The surface we are looking at is a mostly helical patch, where aliphatic and aromatic side chains lie among serines and a few positively charged residues. It belongs to an importin N-terminal domain-containing protein from the flowering plant group Mesangiospermae. Our binder, a 94-residue minibinder, covers it mainly with its first two helices.

Here is the target, which may be just one domain of the protein: MALSESDLPAIYSFLTNSLSGDENVRKPAEEALAQCESRPGFCSCLMEIIGAKHLANQVDVRLMASLYFKNSINRYWRKRRDSS

And here is the starting binder: SPDSPEARREILRALEILFVAAAASPPGAREALKKVFLEILELIRADFIRDLLKILTRVIEGSPPAEAEKIRPILAEAIEVYKPSEAEAEAARQ

Computed backbone of the complex, before any changes:
Amino acid sequence: MALSESDLPAIYSFLTNSLSGDENVRKPAEEALAQCESRPGFCSCLMEIIGAKHLANQVDVRLMASLYFKNSINRYWRKRRDSS
Amino acid sequence: SPDSPEARREILRALEILFVAAAASPPGAREALKKVFLEILELIRADFIRDLLKILTRVIEGSPPAEAEKIRPILAEAIEVYKPSEAEAEAARQ
């Protein structure tokens, strides 16, 4: 099922928990994010979090969202050449 | 598909969002966001970079001077990753 704006609170919670030093909080969040990565709308949710003005002071979460966004681009937009 | 006009627009929008977010961030966070932005530039196709440079130049030109100074170095680094000809770089700054 596609991810939408209603999934933003969950995505935000997973990103926040993925920053935890407590592996009992972090690992389930990382697994949840891994399950989201293949779903349509994930990149749109990430972009909403990166650009949200009300989250401007939550740099950690915005950075984590940008890293997941980069990984999504890497999976879907490879370089044409083997080496660069 | 990554070659569709829709995918191109989404990538350019995302890169613009990252650029603006870096401008709004404290120095340490700005460096981290800049690193991700530049890593994405290395993953995308060269034709995206030309359109991106025009967008970023317009963002800087439309920004208050204090914000523009924070993000101008990021644009300079983006030009280094792409390494456009001097004519292309000058056109983007126009």

Each trial makes one substitution in the best design so far, which we call the template. Every structure and outcome is computed rather than measured, with each effect coming from a comparison of predicted interfaces.

## Trial 1: Ile11 to Gln

We begin in the binder's first helix, changing Ile11 to Gln. The isoleucine rests against the target's Trp77.

With this substitution applied, binding is predicted to be reduced, so we keep the starting design. The variant cannot be placed reliably on the target, but a polar amide is plausibly a poorer partner for the tryptophan ring than a hydrocarbon is.

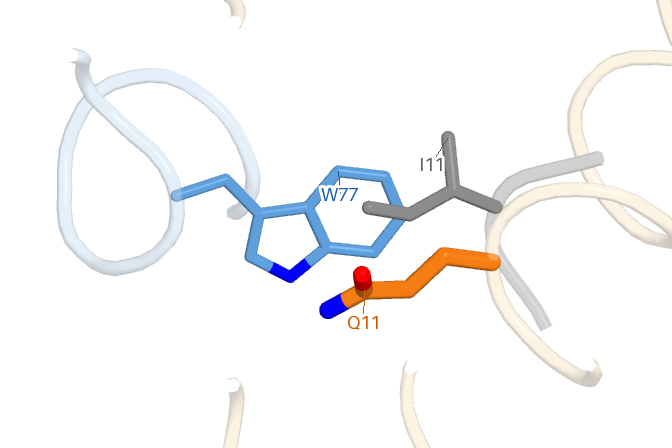
Ile11 to Gln beside the target's Trp77, with the old side chain in gray, the new one in orange and the target in blue. Only one of the repeated predictions is pictured each time, with dashes for its possible hydrogen bonds; the text counts only contacts that most of the models share.

## Trial 2: Ile17 to Lys

Further along that helix, Ile17 touches the target's Ile50, and the substitution is Ile17 to Lys.

The computed verdict is that it destabilizes binding, and the template stays. We have no dependable structure to inspect, though the likely cost is putting a charge where two nonpolar side chains meet.

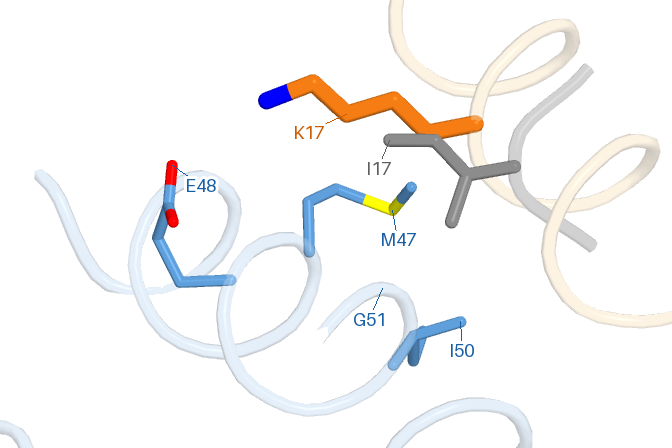
Ile17 to Lys, shown with the target's Met47, Glu48, Ile50 and Gly51.

## Trial 3: Ala14 to His

Now take Ala14 to His, also in the first helix. The alanine's methyl group sits against the target's Met47 and Phe69.

The variant is predicted to bind far better, and it becomes the template. Histidine keeps both contacts, reaches the target's Cys43 and Ser44, and hydrogen bonds to that serine. Nearby, the binder's Leu15 and Leu18 meet the target's Phe69, and Ala21 replaces Ile17 against the target's Ile50, while Val36 leaves the target's Leu67. The ring probably helps by filling spare room while offering the serine a polar partner.

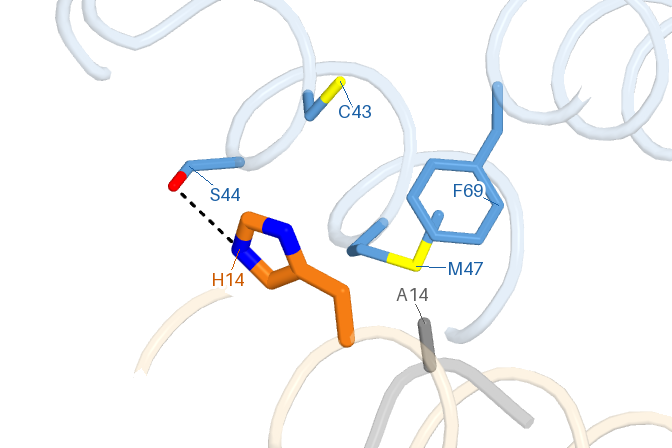
Ala14 to His among the target's Cys43, Ser44, Met47 and Phe69.

## Trial 4: Val36 to Leu

Over in the binder's second helix, Val36 lies against the target's Ser66 and Lys70. Here we change Val36 to Leu.

Introducing leucine sharply decreases the predicted affinity, so valine stays. No trustworthy arrangement of the complex emerges. Perhaps the helices approach too closely here to admit a longer side chain.

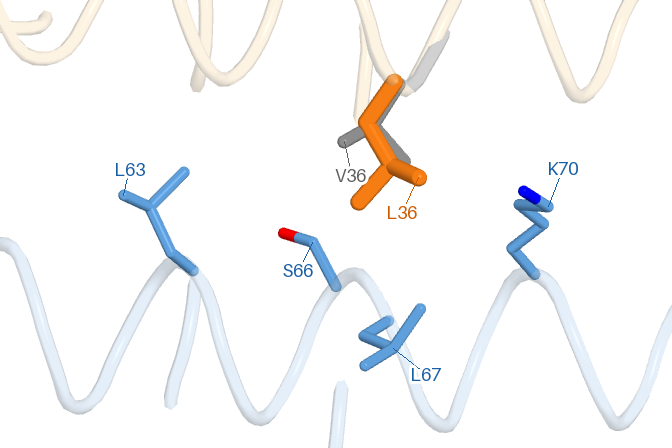
Val36 to Leu, with the target's Leu63, Ser66, Leu67 and Lys70.

## Trial 5: Ala29 to Gln

Earlier in the second helix comes Ala29 to Gln, where the alanine touches the target's Val59.

If tested, this variant is expected to come out about level with the template, which keeps its alanine. Glutamine still touches Val59 and adds hydrogen bonds to that residue's backbone and to the target's Arg62. Those bonds may only repay the cost of stripping water from a flexible side chain and holding it still.

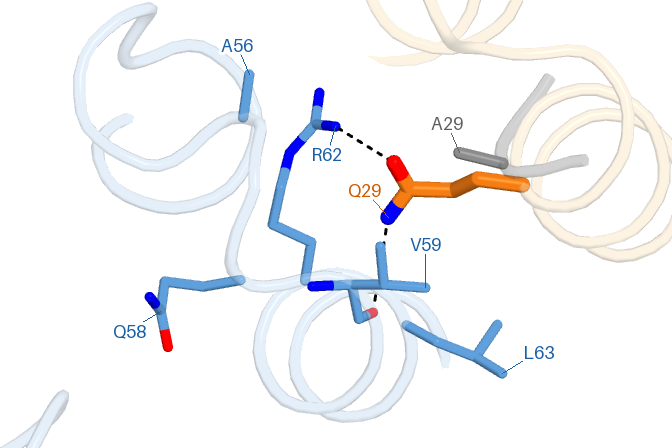
Ala29 to Gln near the target's Val59, Arg62 and Leu63.

## Trial 6: Ile11 to Leu

We return to the first helix for Ile11 to Leu. In the current template, the isoleucine contacts the target's Ile73 and Trp77.

With leucine in place, modelled binding is greatly enhanced, and we carry it forward alongside His14. Leu11 keeps only the tryptophan contact, while the binder's Leu43 picks up the target's Ile73. Since leucine and isoleucine are isomers, shape is the likely explanation: branching further from the backbone may suit the ring better.

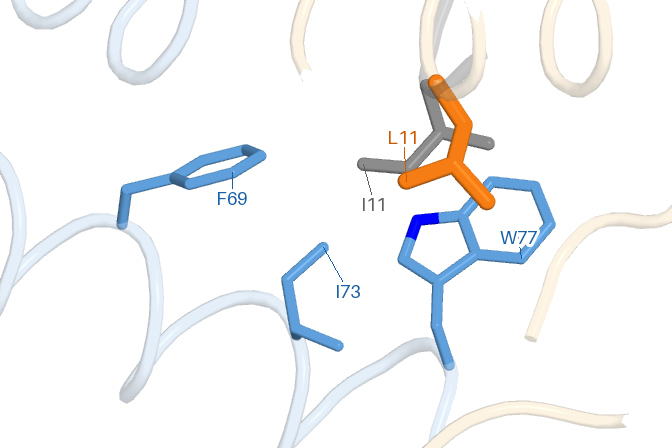
Ile11 to Leu, with the target's Phe69, Ile73 and Trp77.

## Trial 7: Ile44 to Gln

In the loop after the binder's second helix, Ile44 just grazes the target's Ile73, Trp77 and Lys79. The substitution is Ile44 to Gln.

The prediction calls this strongly destabilizing for binding, and we set it aside. The variant's position on the target is uncertain. Light as its contacts are, the isoleucine may supply nonpolar bulk that supports this end of the interface.

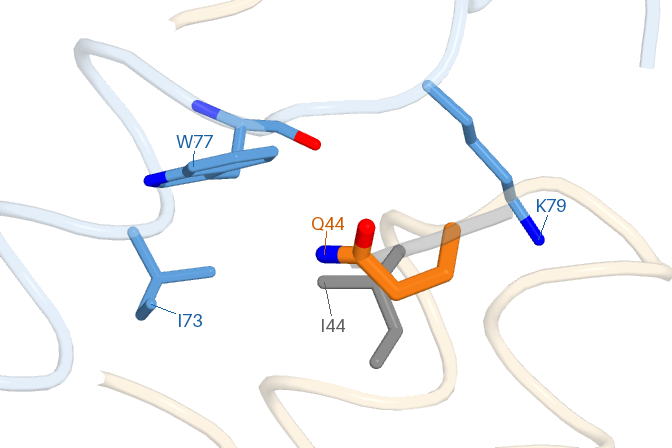
Ile44 to Gln, with the variant laid onto the template's pose beside the target's Ile73, Trp77 and Lys79.

## Trial 8: Ala7 to Leu

Next is Ala7 to Leu, in the first helix, where the alanine is another neighbour of the target's Trp77.

This variant binds far worse in the prediction, so Ala7 remains. Leucine still touches the tryptophan, and Leu11 gains the target's Ile73, but the target's Ser44 loses its hydrogen bond with the binder's Glu10 and its packing against His14. The extra bulk may nudge the helix out of place.

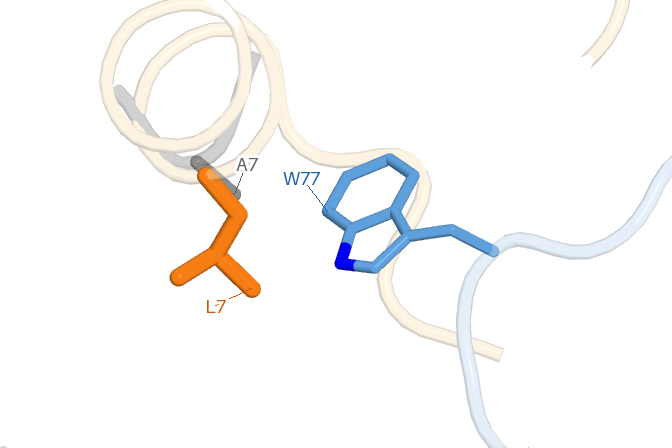
Ala7 to Leu beside the target's Trp77.

## Trial 9: Ile44 to Leu

Back in the loop, we try Ile44 to Leu, replacing the side chain that brushes the target's Ile73, Trp77 and Lys79.

Introducing it leaves the computed affinity essentially unchanged, and the template stands. Leucine settles against Ile73, while the binder's Glu10 loses its hydrogen bond to the target's Ser44. A hydrocarbon of equal size seems able to do much the same job.

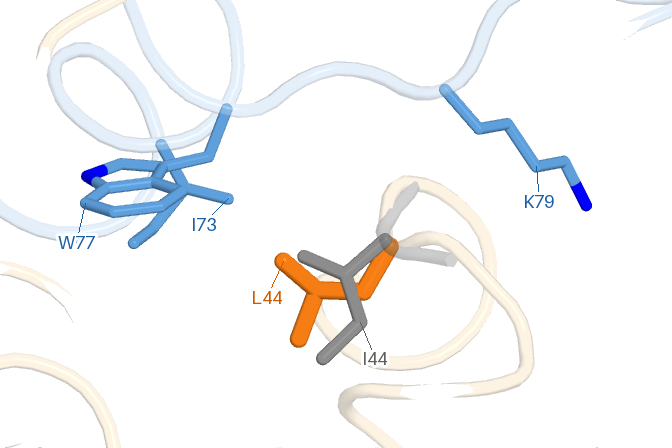
Ile44 to Leu, with the target's Ile73, Trp77 and Lys79.

## Trial 10: Leu43 to Lys

Next door, at the end of the second helix, we change Leu43 to Lys. The leucine lies against the target's Lys70, Ile73 and Asn74, and shares a backbone hydrogen bond with the target's Lys79.

In a test, we would expect this variant to fall far behind the template, so it is dropped. The backbone bond survives, but the side chain's packing disappears, as does that of the binder's Glu39 on the target's Lys70. Lysine probably covers this patch poorly, and nearby positive charges may repel it.

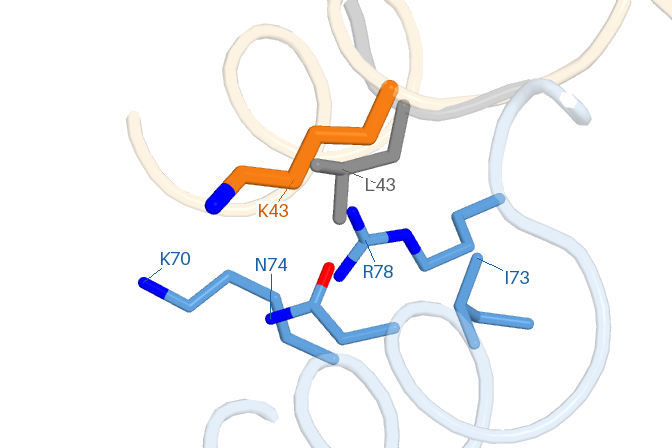
Leu43 to Lys, with the target's Lys70, Ile73, Asn74 and Arg78.

## Trial 11: Leu11 to Ala

Consider now Leu11 to Ala, which shortens the first-helix side chain lying on the target's Trp77.

With alanine there, binding is predicted to be greatly reduced, and leucine stays. Ala11 has no stable contact with the target. The binder's Pro2 and Ile44 gain contacts, but His14 stops packing against the target's Ser44, and Leu33 leaves the target's Arg62 and Leu63. A methyl group is apparently too short to reach the tryptophan from here.

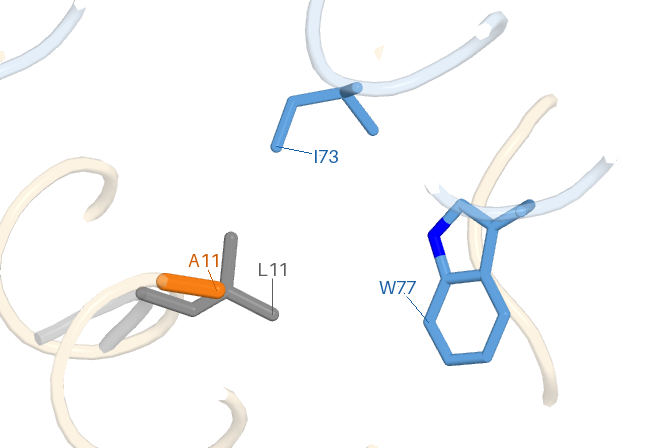
Leu11 to Ala near the target's Ile73 and Trp77.

## Trial 12: Leu11 to Tyr

At the same position, Leu11 to Tyr puts an aromatic ring where leucine meets the target's Trp77.

The modelled verdict is destabilizing for binding, so the template is unchanged. Yet tyrosine touches the target's Phe69, Ile73 and Trp77, and hydrogen bonds to its Ser72 and Trp77. Elsewhere Leu18 gains the target's Ile50, but Leu33 leaves the target's Leu63, and the target's Ser44 loses the Glu10 bond and His14 packing. Accommodating the ring may cost more across the interface than it earns locally.

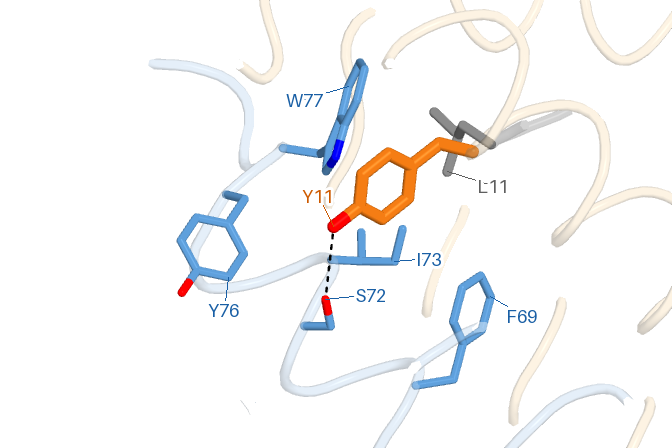
Leu11 to Tyr among the target's Phe69, Ser72, Ile73, Tyr76 and Trp77.

## Trial 13: His14 to Phe

One turn along, we change His14 to Phe. The histidine contacts the target's Cys43, Ser44, Met47 and Phe69, with a hydrogen bond to the serine.

The phenylalanine variant is predicted to bind far worse, and we keep histidine. The new ring holds on to the other partners but loses Ser44 entirely, and contacts shift elsewhere too. This suggests that histidine's polar nitrogens matter as well as its bulk.

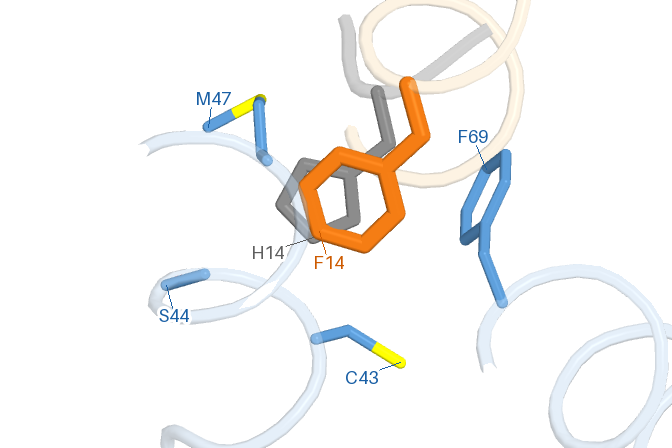
His14 to Phe, with the target's Cys43, Ser44, Met47 and Phe69.

## Trial 14: Leu15 to Tyr

The neighbouring binder residue, Leu15, leans on the target's Phe69. The substitution is Leu15 to Tyr.

Introducing tyrosine greatly lowers the expected affinity, so it is not carried forward. It hardly meets Phe69, and although Leu11 and Leu18 gain contacts, the binder's Leu43 and Arg45 lose their packing on the target's Ile73 and Lys79, respectively. The larger, rigid ring probably cannot fit where leucine does.

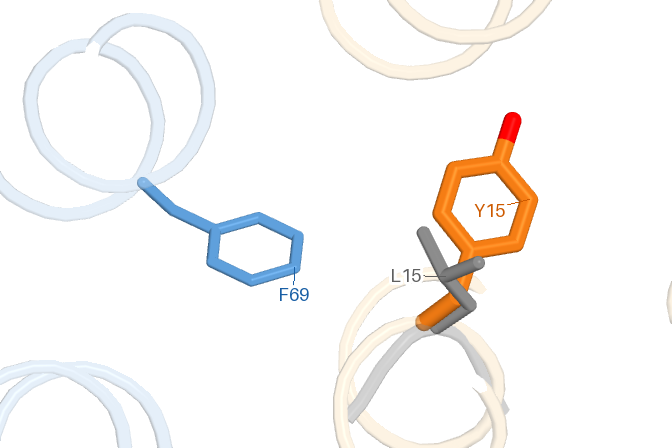
Leu15 to Tyr beside the target's Phe69.

## Trial 15: Ile40 to Thr

In the second helix, Ile40 sits against the target's Phe69, Lys70 and Ile73. We change Ile40 to Thr.

If tested, it is predicted to come out ahead, and it becomes the template. Threonine touches only Ile73, and the binder's Glu39 and Leu43 lose packing on the target's Lys70 and Ile73, respectively. These contacts do not explain the gain, though a smaller side chain might relieve crowding.

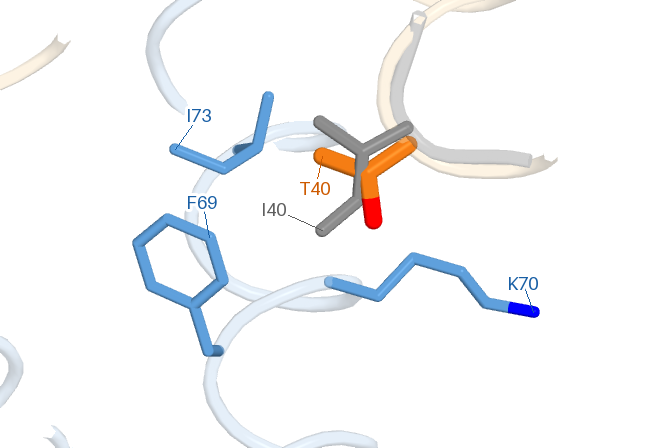
Ile40 to Thr, with the target's Phe69, Lys70 and Ile73.

## Trial 16: Ile44 to Val

Ile44 to Val removes one carbon from the loop residue that skims the target's Ile73, Trp77 and Lys79.

With valine in place, computed binding is greatly reduced, and isoleucine stays. Valine only brushes the target's Arg80. Despite new contacts for Ala21 and Leu43, the backbones of the binder's Glu42 and Leu43 lose their hydrogen bonds to the target's Lys79, and His14 loses packing on the target's Ser44. Taken with glutamine and leucine, this suggests the loop needs a full-sized hydrophobic residue to hold its shape.

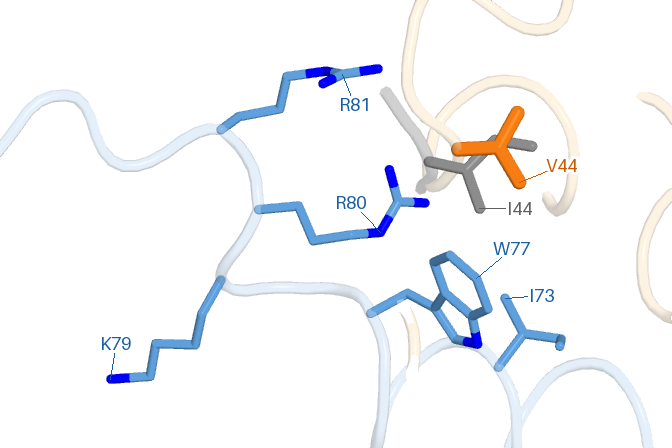
Ile44 to Val, with the target's Ile73, Trp77, Lys79, Arg80 and Arg81.

## What this target wants

The best design in this series combines Ala14 to His, Ile11 to Leu and Ile40 to Thr. Its interface is modelled with confidence, and it is predicted to bind far better than the start.

Here is its sequence: SPDSPEARRELLRHLEILFVAAAASPPGAREALKKVFLETLELIRADFIRDLLKILTRVIEGSPPAEAEKIRPILAEAIEVYKPSEAEAEAARQ

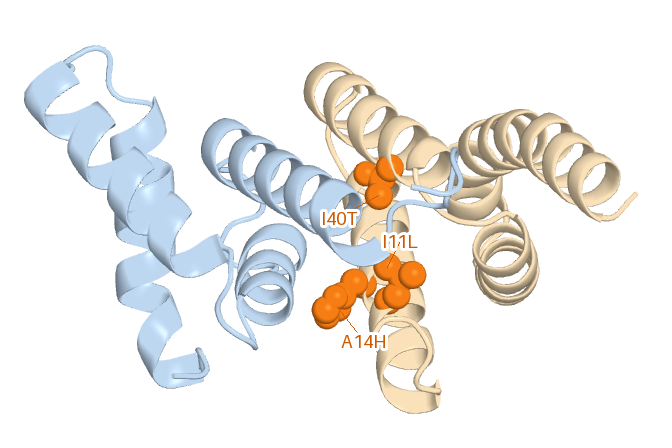
The whole final complex, with the target in pale blue, the binder in pale orange and its substituted Leu11, His14 and Thr40 as orange spheres.

So what do the predictions favor? On the binder's first helix, they favor histidine at 14, which packs by the target's Met47 and Phe69 while bonding to its Ser44. They favor leucines at 11 and 15, against the target's Trp77 and Phe69, with a small alanine at 7 and a nonpolar residue at 17.

On the second helix, they favor compact side chains, valine at 36 and threonine at 40, facing the target's helix from Ser66 to Ile73. Leucine suits 43, and isoleucine or leucine suits 44, beside the backbone bonds to the target's Lys79.

They argue against glutamine at 11 or 44, lysine at 17 or 43, phenylalanine at 14, extra bulk at 7, 11, 15 or 36, and trimming at 11 or 44. Added contacts alone are a poor guide: in these predictions, the target prefers side chains whose size and polarity fit without disturbing the rest of the interface.